Engineer: A lone tryptophan sits among charged helices at this site on the core-binding (CB) domain-containing protein from Halobacteria. The target sequence is: MNEQKRLNAFESGTTVREAVRKYLDHRKNDCGLKQTTVDLEKRRLAYLVDYCDDQGINTISELASHDPDKYRSWRRTDAASEVDTLAESTVDSHMKTIVRFVKFARGREDE

The starting nanobody, numbered sequentially rather than by an antibody scheme, is: QVQLVESGGGMVQPGGSLRLSCAASGFDLGRRKMSWVRRAPGKGPEWVSTILSWDDIVSYADSVKGRFTISRDNAKNTLYLQMNSLKPEDTALYYCATKSLTGGKVHIHWGQGTQVTVSS

Here is the predicted structure of the unmutated complex.
Amino acid sequence: MNEQKRLNAFESGTTVREAVRKYLDHRKNDCGLKQTTVDLEKRRLAYLVDYCDDQGINTISELASHDPDKYRSWRRTDAASEVDTLAESTVDSHMKTIVRFVKFARGREDE
Amino acid sequence: QVQLVESGGGMVQPGGSLRLSCAASGFDLGRRKMSWVRRAPGKGPEWVSTILSWDDIVSYADSVKGRFTISRDNAKNTLYLQMNSLKPEDTALYYCATKSLTGGKVHIHWGQGTQVTVSS
Repeated sequence: MNEQKRLNAFESGTTVREAVRKYLDHRKNDCGLKQTTVDLEKRRLAYLVDYCDDQGINTISELASHDPDKYRSWRRTDAASEVDTLAESTVDSHMKTIVRFVKFARGREDE
Repeated sequence: QVQLVESGGGMVQPGGSLRLSCAASGFDLGRRKMSWVRRAPGKGPEWVSTILSWDDIVSYADSVKGRFTISRDNAKNTLYLQMNSLKPEDTALYYCATKSLTGGKVHIHWGQGTQVTVSS
């Protein structure tokens, strides 16, 4: 009945950076999260942006088809982990934000 | 190809200041996460500071917070570490570093380092 496309869904050409900005705005203004929580999500997503730049991933369509295990592996060997790896629980926490963001960008934020 | 060249090290008395530089080539420094890492005599590597490509979000090791400032000049493709209120425990070989993912493997790139010696 209704279109598959949701009101907050992004077109396939939407850039990752543009989608992150809209996601963070949504979390603050539509979800009512405290600024400290939004700042935490921004920091987590900033790592995703750096990864995307490294991999030549520019659009949400490209990101959505990308293997999340590659990002997970990359994230574990963070700057603080140039000699060690991040704890699995730390990576898991970061991946929760990544998953929520991708769902938002694809118009599936409510699961 | 990625190359990183650190400079600006030297000998300084406690309480002094130094500014380290890291000249990058083979990639756009402004589009990559960049870090400073140091290796004190007889010790393994210790993370010092990171700057992310988006919004220049920065972070610091507790041991250097309030004394060190990471920054970059993207037009010069150069990373900086301003080090103030230096202590003898800051004596180390300092490297700038970045990582990339190629062929499913993470690669860490760093230069030869620049020596910082803080002694009375």

Analyst: That tryptophan is the target's Trp74, which meets the nanobody's CDR3 loop. All structures and binding changes here are computed predictions, not laboratory measurements.

Engineer: Take D55P with K99V. The binder's Asp55, in CDR2, forms a salt bridge with target Lys42. Its Lys99, in CDR3, lies against target Trp74, Thr77 and Asp78, hydrogen bonding to the backbone of the first two.

Analyst: The variant ranks higher and becomes the baseline. Pro55 touches Lys42 without the bridge, Val99 rests on Thr77, and the binder's framework Val37 gains contact with target Ala80. A shorter side chain at 99 may let that target loop settle closer, but this pair alone cannot assign credit.

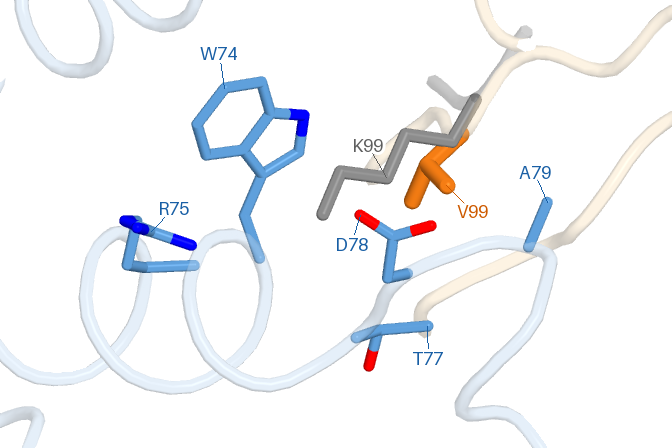
K99V, with the old side chain gray, the new one orange, and target residues including Trp74, Thr77 and Asp78 blue. Throughout, dashed lines are the polar contacts of just the one model drawn; the text counts only contacts that most of the models share.

Engineer: What about W54L and V58Y in CDR2? The binder's Trp54 touches target Arg17, Val20 and Val49, while its Val58 has no consistent partner.

Analyst: The calculation favors the pair, and both carry forward. Leu54 sits on target Ala46 and Val49, and Tyr58 makes a backbone hydrogen bond with target Arg43. Leucine may fit that small nonpolar patch more neatly, though either mutation could be responsible.

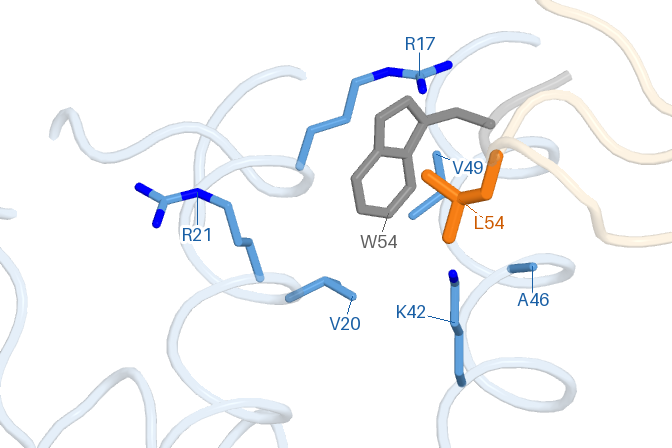
W54L among target Arg17, Val20, Ala46 and Val49.

Engineer: How do K33G and S100T fare? The binder's Lys33, in CDR1, lies against target Tyr47 and Trp74, with a backbone hydrogen bond to Asp50. Its Ser100, in CDR3, only grazes target Asp54 and Trp74.

Analyst: They rank far lower. Gly33 keeps the backbone bond but loses both aromatic contacts, while Thr100 leans on Asp54. Removing lysine's long hydrocarbon stem probably leaves a gap beside the rings, although the threonine may contribute.

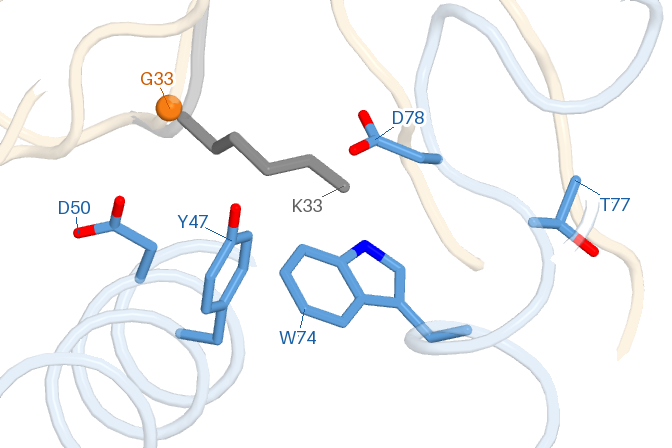
K33G beside target Tyr47, Asp50 and Trp74.

Engineer: Suppose V99K restores the CDR3 lysine. In the baseline, Val99 touches target Thr77 and has a backbone hydrogen bond with Trp74.

Analyst: That is expected to be a weaker binder, so valine stays. Lys99 bonds to the target backbone and forms a salt bridge with target Asp78, but the binder's Lys33 loses Trp74. The added polar contacts may not repay the cost of confining a flexible, charged chain and disturbing its neighbor.

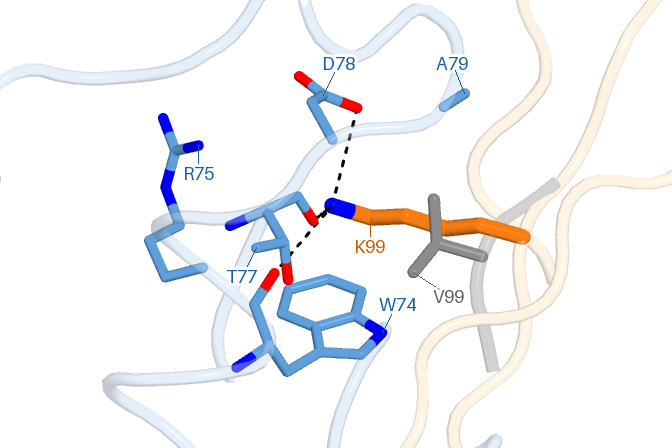
V99K near target Trp74, Thr77 and Asp78.

Engineer: And K33P, replacing the binder lysine that rests on target Tyr47 and Trp74?

Analyst: It ranks lower. Pro33 touches both rings and target Asp50, but the backbone bond to Asp50 disappears, as does one between the binder's Leu101 and target Asp54. Proline has no amide hydrogen to donate, which suggests that this position needs its backbone bond as well as packing.

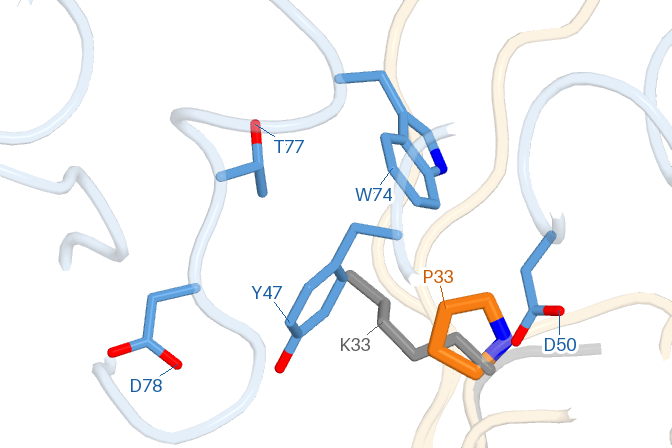
K33P with target Tyr47, Asp50 and Trp74.

Engineer: Consider K33G with D56S. The binder's Lys33 has those aromatic contacts, while its Asp56, in CDR2, has no lasting contact with the target.

Analyst: The calculation disfavors this variant. Gly33 again retains only the backbone bond to target Asp50, and Ser56 finds no steady partner. The lost packing is the likelier cause.

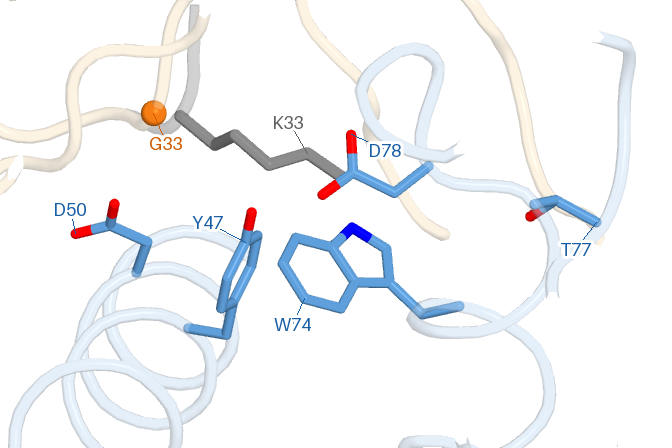
K33G facing target Tyr47, Asp50 and Trp74.

Engineer: What happens with S53T and I57T in CDR2? The binder's Ser53 hydrogen bonds to target Arg17 and Asp50, and its Ile57 rests against target Lys42 and Ala46.

Analyst: The variant ranks lower. Thr53 keeps those bonds and presses on Asp50, while Thr57 touches target Arg43 and Ala46. In CDR1, the binder's Arg31 loses its salt bridge with target Asp53. The extra methyl at 53 may crowd a snug polar site, but its effect is mixed with that of the smaller residue at 57.

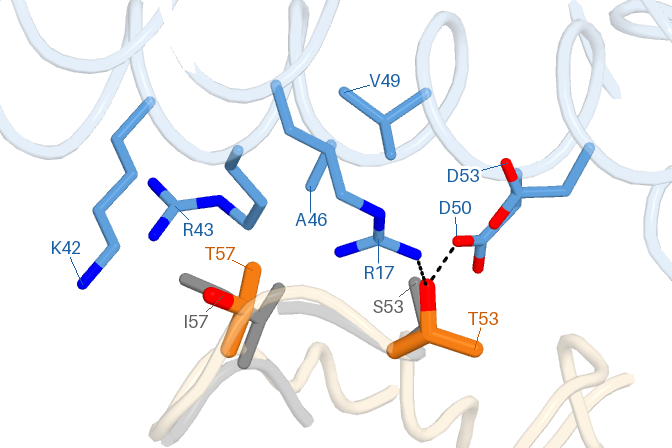
S53T and I57T with target Arg17, Lys42, Arg43, Ala46 and Asp50.

Engineer: Take R32Y with I108R. The binder's Arg32, in CDR1, forms a salt bridge with target Asp54, and its Ile108, in CDR3, touches target Thr77 and Ala79.

Analyst: This is expected to be a much weaker binder. It has no reliable predicted placement, so new contacts cannot be described. Removing a charge pair and putting charge into a nonpolar contact are both plausible costs.

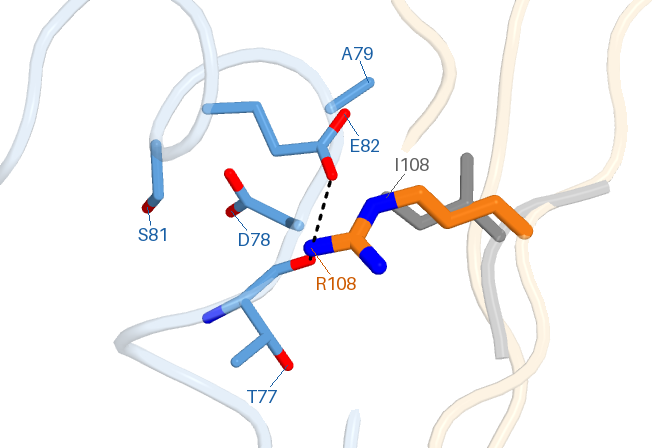
I108R near target Thr77, Ala79 and Glu82.

Engineer: How about R31W and L52E? The binder's Arg31 pairs with target Asp53 but sits near the like charge of Arg17. Its Leu52, in CDR2, covers target Ala46 and Tyr47.

Analyst: The calculation strongly disfavors them, and the binding geometry is uncertain. Tryptophan cannot keep the salt bridge, and glutamate would bring charge onto a hydrophobic patch. Either could outweigh any relief from repulsion.

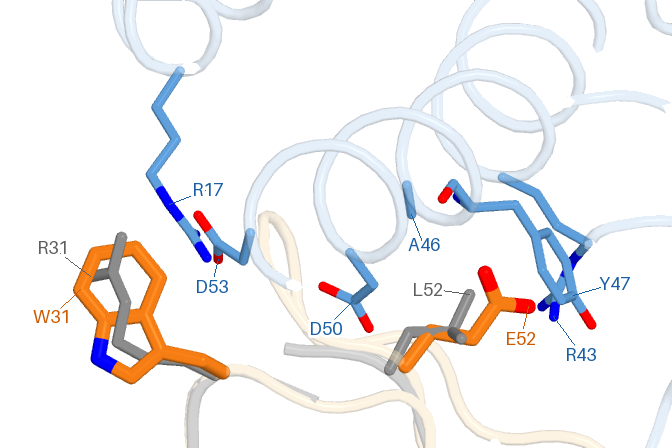
R31W and L52E, laid onto the earlier design's pose, near target Arg17, Ala46, Tyr47 and Asp53.

Engineer: What do L54F and Y58F do? The binder's Leu54 touches target Ala46 and Val49, and its Tyr58 has the backbone bond with target Arg43.

Analyst: They rank lower. Phe54 contacts target Val20 and Val49, while Phe58 only brushes Arg43, without the bond. The binder's Ile57 also trades Ala46 for Arg43. The larger residue at 54 may displace the loop, or the missing bond may be the cost.

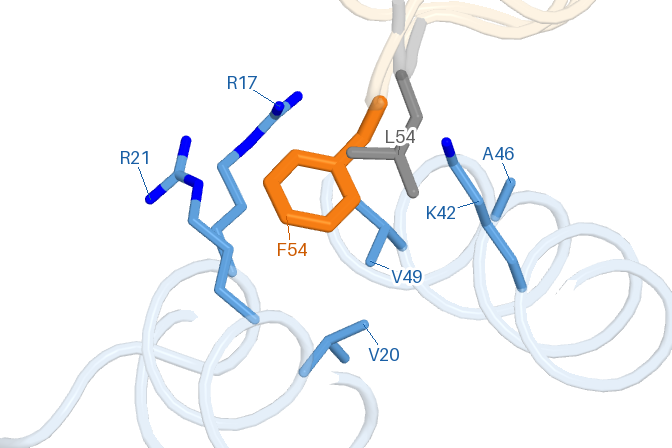
L54F among target Val20, Ala46 and Val49.

Engineer: Suppose L54F comes with S53T instead, changing the binder's leucine on target Ala46 and Val49 and its serine bonded to target Arg17 and Asp50.

Analyst: That variant ranks far lower. Thr53 keeps the bonds, and Phe54 spreads across target Val20, Leu24, Lys42, Ala46 and Val49, although binder Ile57 loses Ala46. These contacts do not readily explain so large a drop. Two enlarged neighbors may strain the loop.

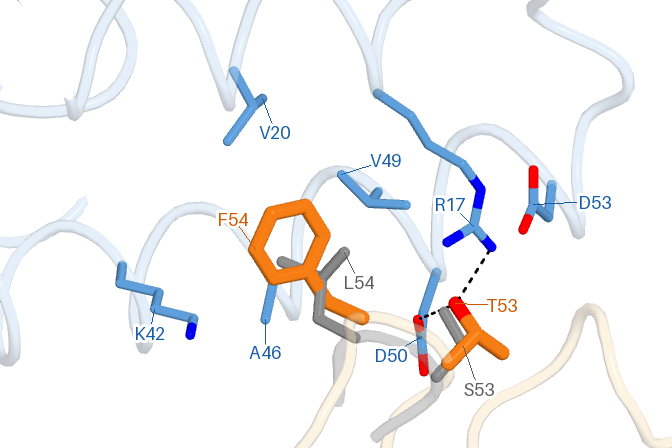
L54F and S53T with target Arg17, Val20, Val49 and Asp50.

Engineer: And L52V with I57D? The binder's Leu52 lies on target Ala46 and Tyr47, and its Ile57 on target Lys42 and Ala46.

Analyst: A much weaker binder is expected. Val52 keeps the same partners, while Asp57 exchanges its old ones for a salt bridge with target Arg43. Valine may fill the space less well, and an exposed charge pair may be a poor substitute for isoleucine's packing.

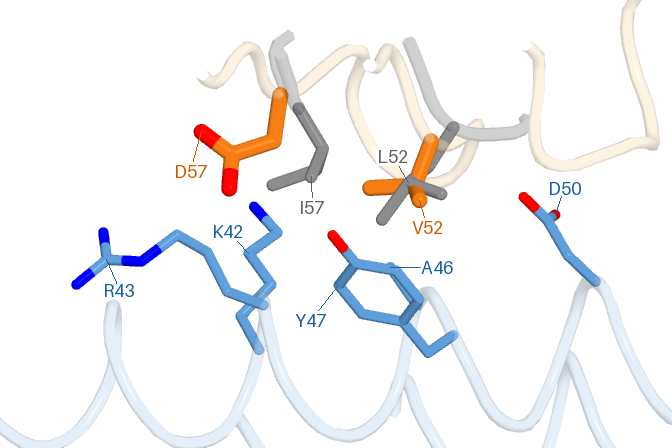
L52V and I57D beside target Lys42, Arg43, Ala46 and Tyr47.

Engineer: What does K33G do alone, at the binder's contact with target Tyr47, Trp74 and Asp50?

Analyst: It is strongly disfavored by the calculation. The backbone bond to Asp50 survives, but both ring contacts vanish. This isolates the mutation and supports the idea that lysine's stem fills an important space. The contacts do not explain why the drop is milder alongside D56S.

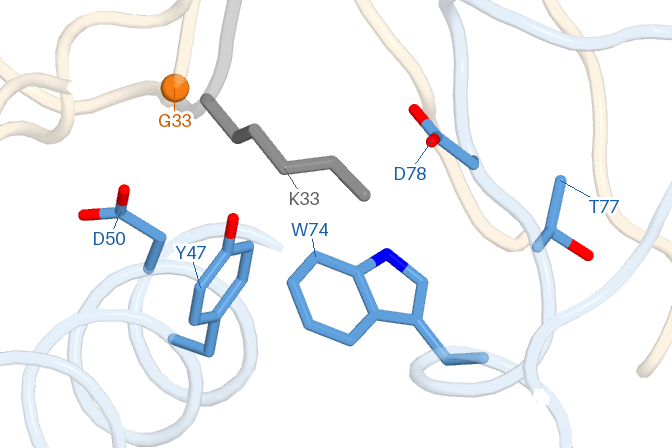
K33G against target Tyr47, Asp50 and Trp74.

Engineer: Consider P55D, restoring the CDR2 aspartate. The baseline's Pro55 makes only glancing contact with target Lys42.

Analyst: It ranks higher and becomes the baseline. Asp55 forms salt bridges with target Arg21 and Lys42, and the binder's Leu54 shifts from target Val49 to Lys42. A carboxylate probably suits this basic patch. The result also suggests that K99V drives the gain when paired with D55P.

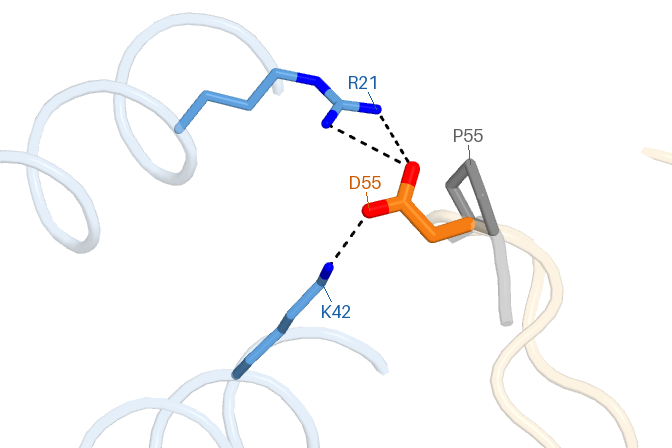
P55D with target Arg21 and Lys42.

Engineer: From that baseline, how do S53T and S59T fare? The binder's Ser53 still bonds to target Arg17 and Asp50, and its Ser59, also in CDR2, scarcely reaches target Arg43.

Analyst: They rank far lower. Thr53 keeps its bonds and presses on Asp50, Thr59 grazes target Arg43 and Tyr47, and binder Arg31 loses its bridge to target Asp53. Threonine at 53 recurs in disfavored variants, which suggests crowding, but it always comes with another mutation.

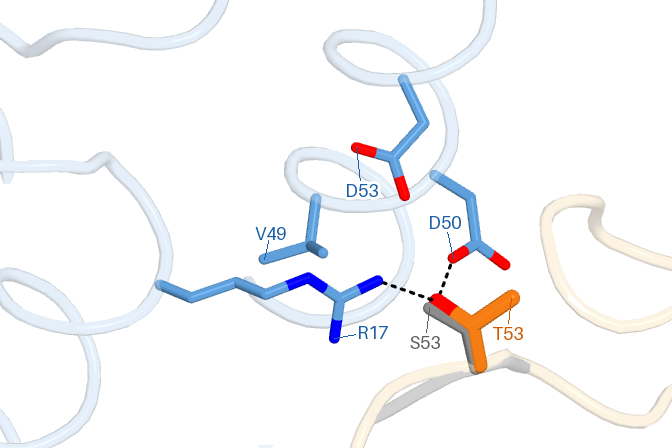
S53T near target Arg17, Asp50 and Asp53.

Engineer: What about L52Y alone, where the binder's leucine covers target Ala46 and Tyr47?

Analyst: It is expected to be a far weaker binder, and the prediction gives no dependable arrangement for the complex. The space against that helix is probably too tight for a rigid phenol ring.

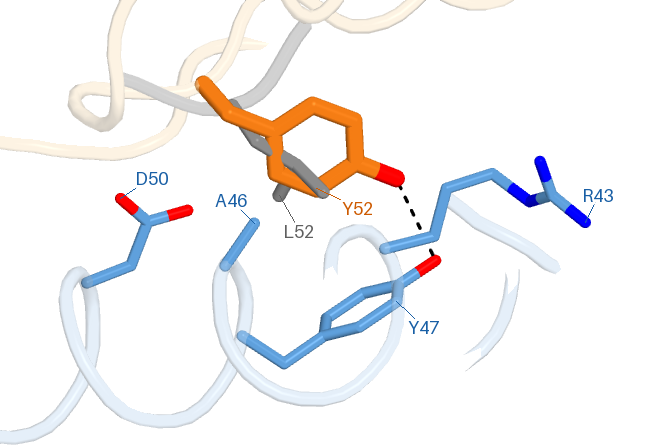
L52Y beside target Arg43, Ala46, Tyr47 and Asp50.

Engineer: Take K33N. The binder's Lys33 now lies against target Tyr47, Asp50 and Trp74, with its backbone bond to Asp50.

Analyst: The calculation strongly disfavors it, leaving the nanobody's position too uncertain to assign contacts. Asparagine is short and polar, so it likely cannot replace lysine's methylene groups along the rings.

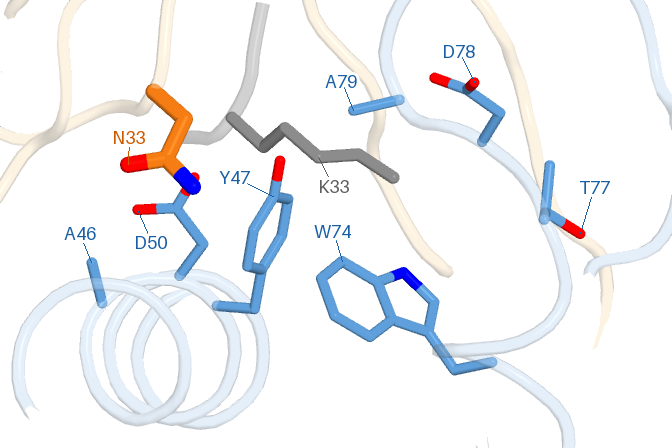
K33N among target Tyr47, Asp50 and Trp74.

Engineer: How do L54D and S59E compare with the baseline? The binder's Leu54 touches target Lys42 and Ala46, while its Ser59 just skims target Arg43.

Analyst: They rank far lower. The new aspartate hardly reaches Lys42, Glu59 hydrogen bonds to target Tyr47, and binder Val99 loses its packing against target Trp74. Giving up nonpolar cover over Ala46 is a plausible cause, though the glutamate may share the blame.

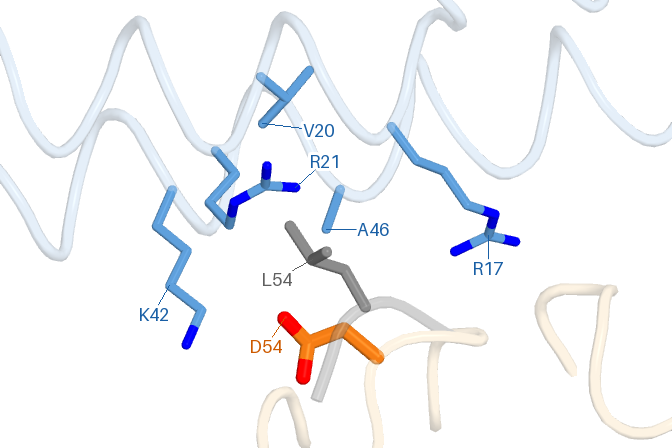
L54D near target Arg21, Lys42 and Ala46.

Engineer: And I57E? The binder's Ile57 currently rests against target Lys42 and Arg43.

Analyst: It is disfavored by the calculation. Glu57 touches target Lys42 and Ala46 and forms a salt bridge with the lysine. Binder Asp55 already pairs with that lysine, so another acid may add too little to repay its loss of surrounding water.

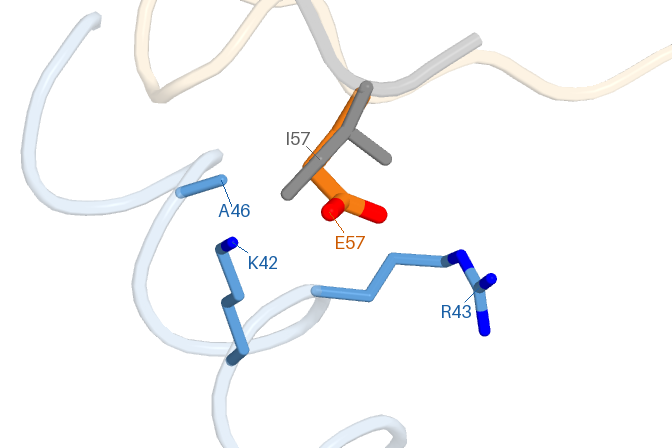
I57E with target Lys42, Arg43 and Ala46.

Engineer: Which design ranks highest overall?

Analyst: The one carrying W54L, V58Y and K99V, with Asp55 restored. It ranks far higher than the start, and its interface is predicted with confidence. Its sequence is: QVQLVESGGGMVQPGGSLRLSCAASGFDLGRRKMSWVRRAPGKGPEWVSTILSLDDIYSYADSVKGRFTISRDNAKNTLYLQMNSLKPEDTALYYCATVSLTGGKVHIHWGQGTQVTVSS

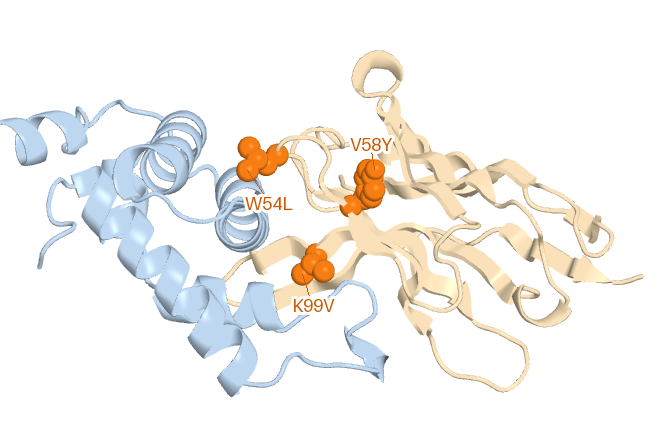
The whole final complex, with the target pale blue, the binder pale orange, and side chains that differ from the start as orange spheres.

Engineer: What does this target want from a binder?

Analyst: The predictions favor closely fitted packing flanked by specific charge pairs. Binder position 33 does best with lysine, its stem against target Tyr47 and Trp74 and its backbone bonded to Asp50. Position 55 favors aspartate facing target Arg21 and Lys42, and position 99 favors compact valine over lysine beside target Trp74 and Thr77.

Along the target helix bearing Ala46, the preferred CDR2 has aliphatic Leu52, Leu54 and Ile57, a small hydrogen-bonding Ser53, and Tyr58, though much of that evidence comes from paired mutations. The binder's Arg31 and Arg32 meet target Asp53 and Asp54. Its Leu101, Val106 and Ile108 add nonpolar contact, but no variant isolates their contributions.

The predictions argue against glycine, proline or asparagine at binder position 33, extra bulk at 52 through 54, and acids in place of the aliphatic CDR2 residues. A new salt bridge is no guarantee of a higher rank: it is favored at 55, where the replaced residue hardly touches the target, and disfavored at 57 and 99, where it replaces a nonpolar side chain already in contact.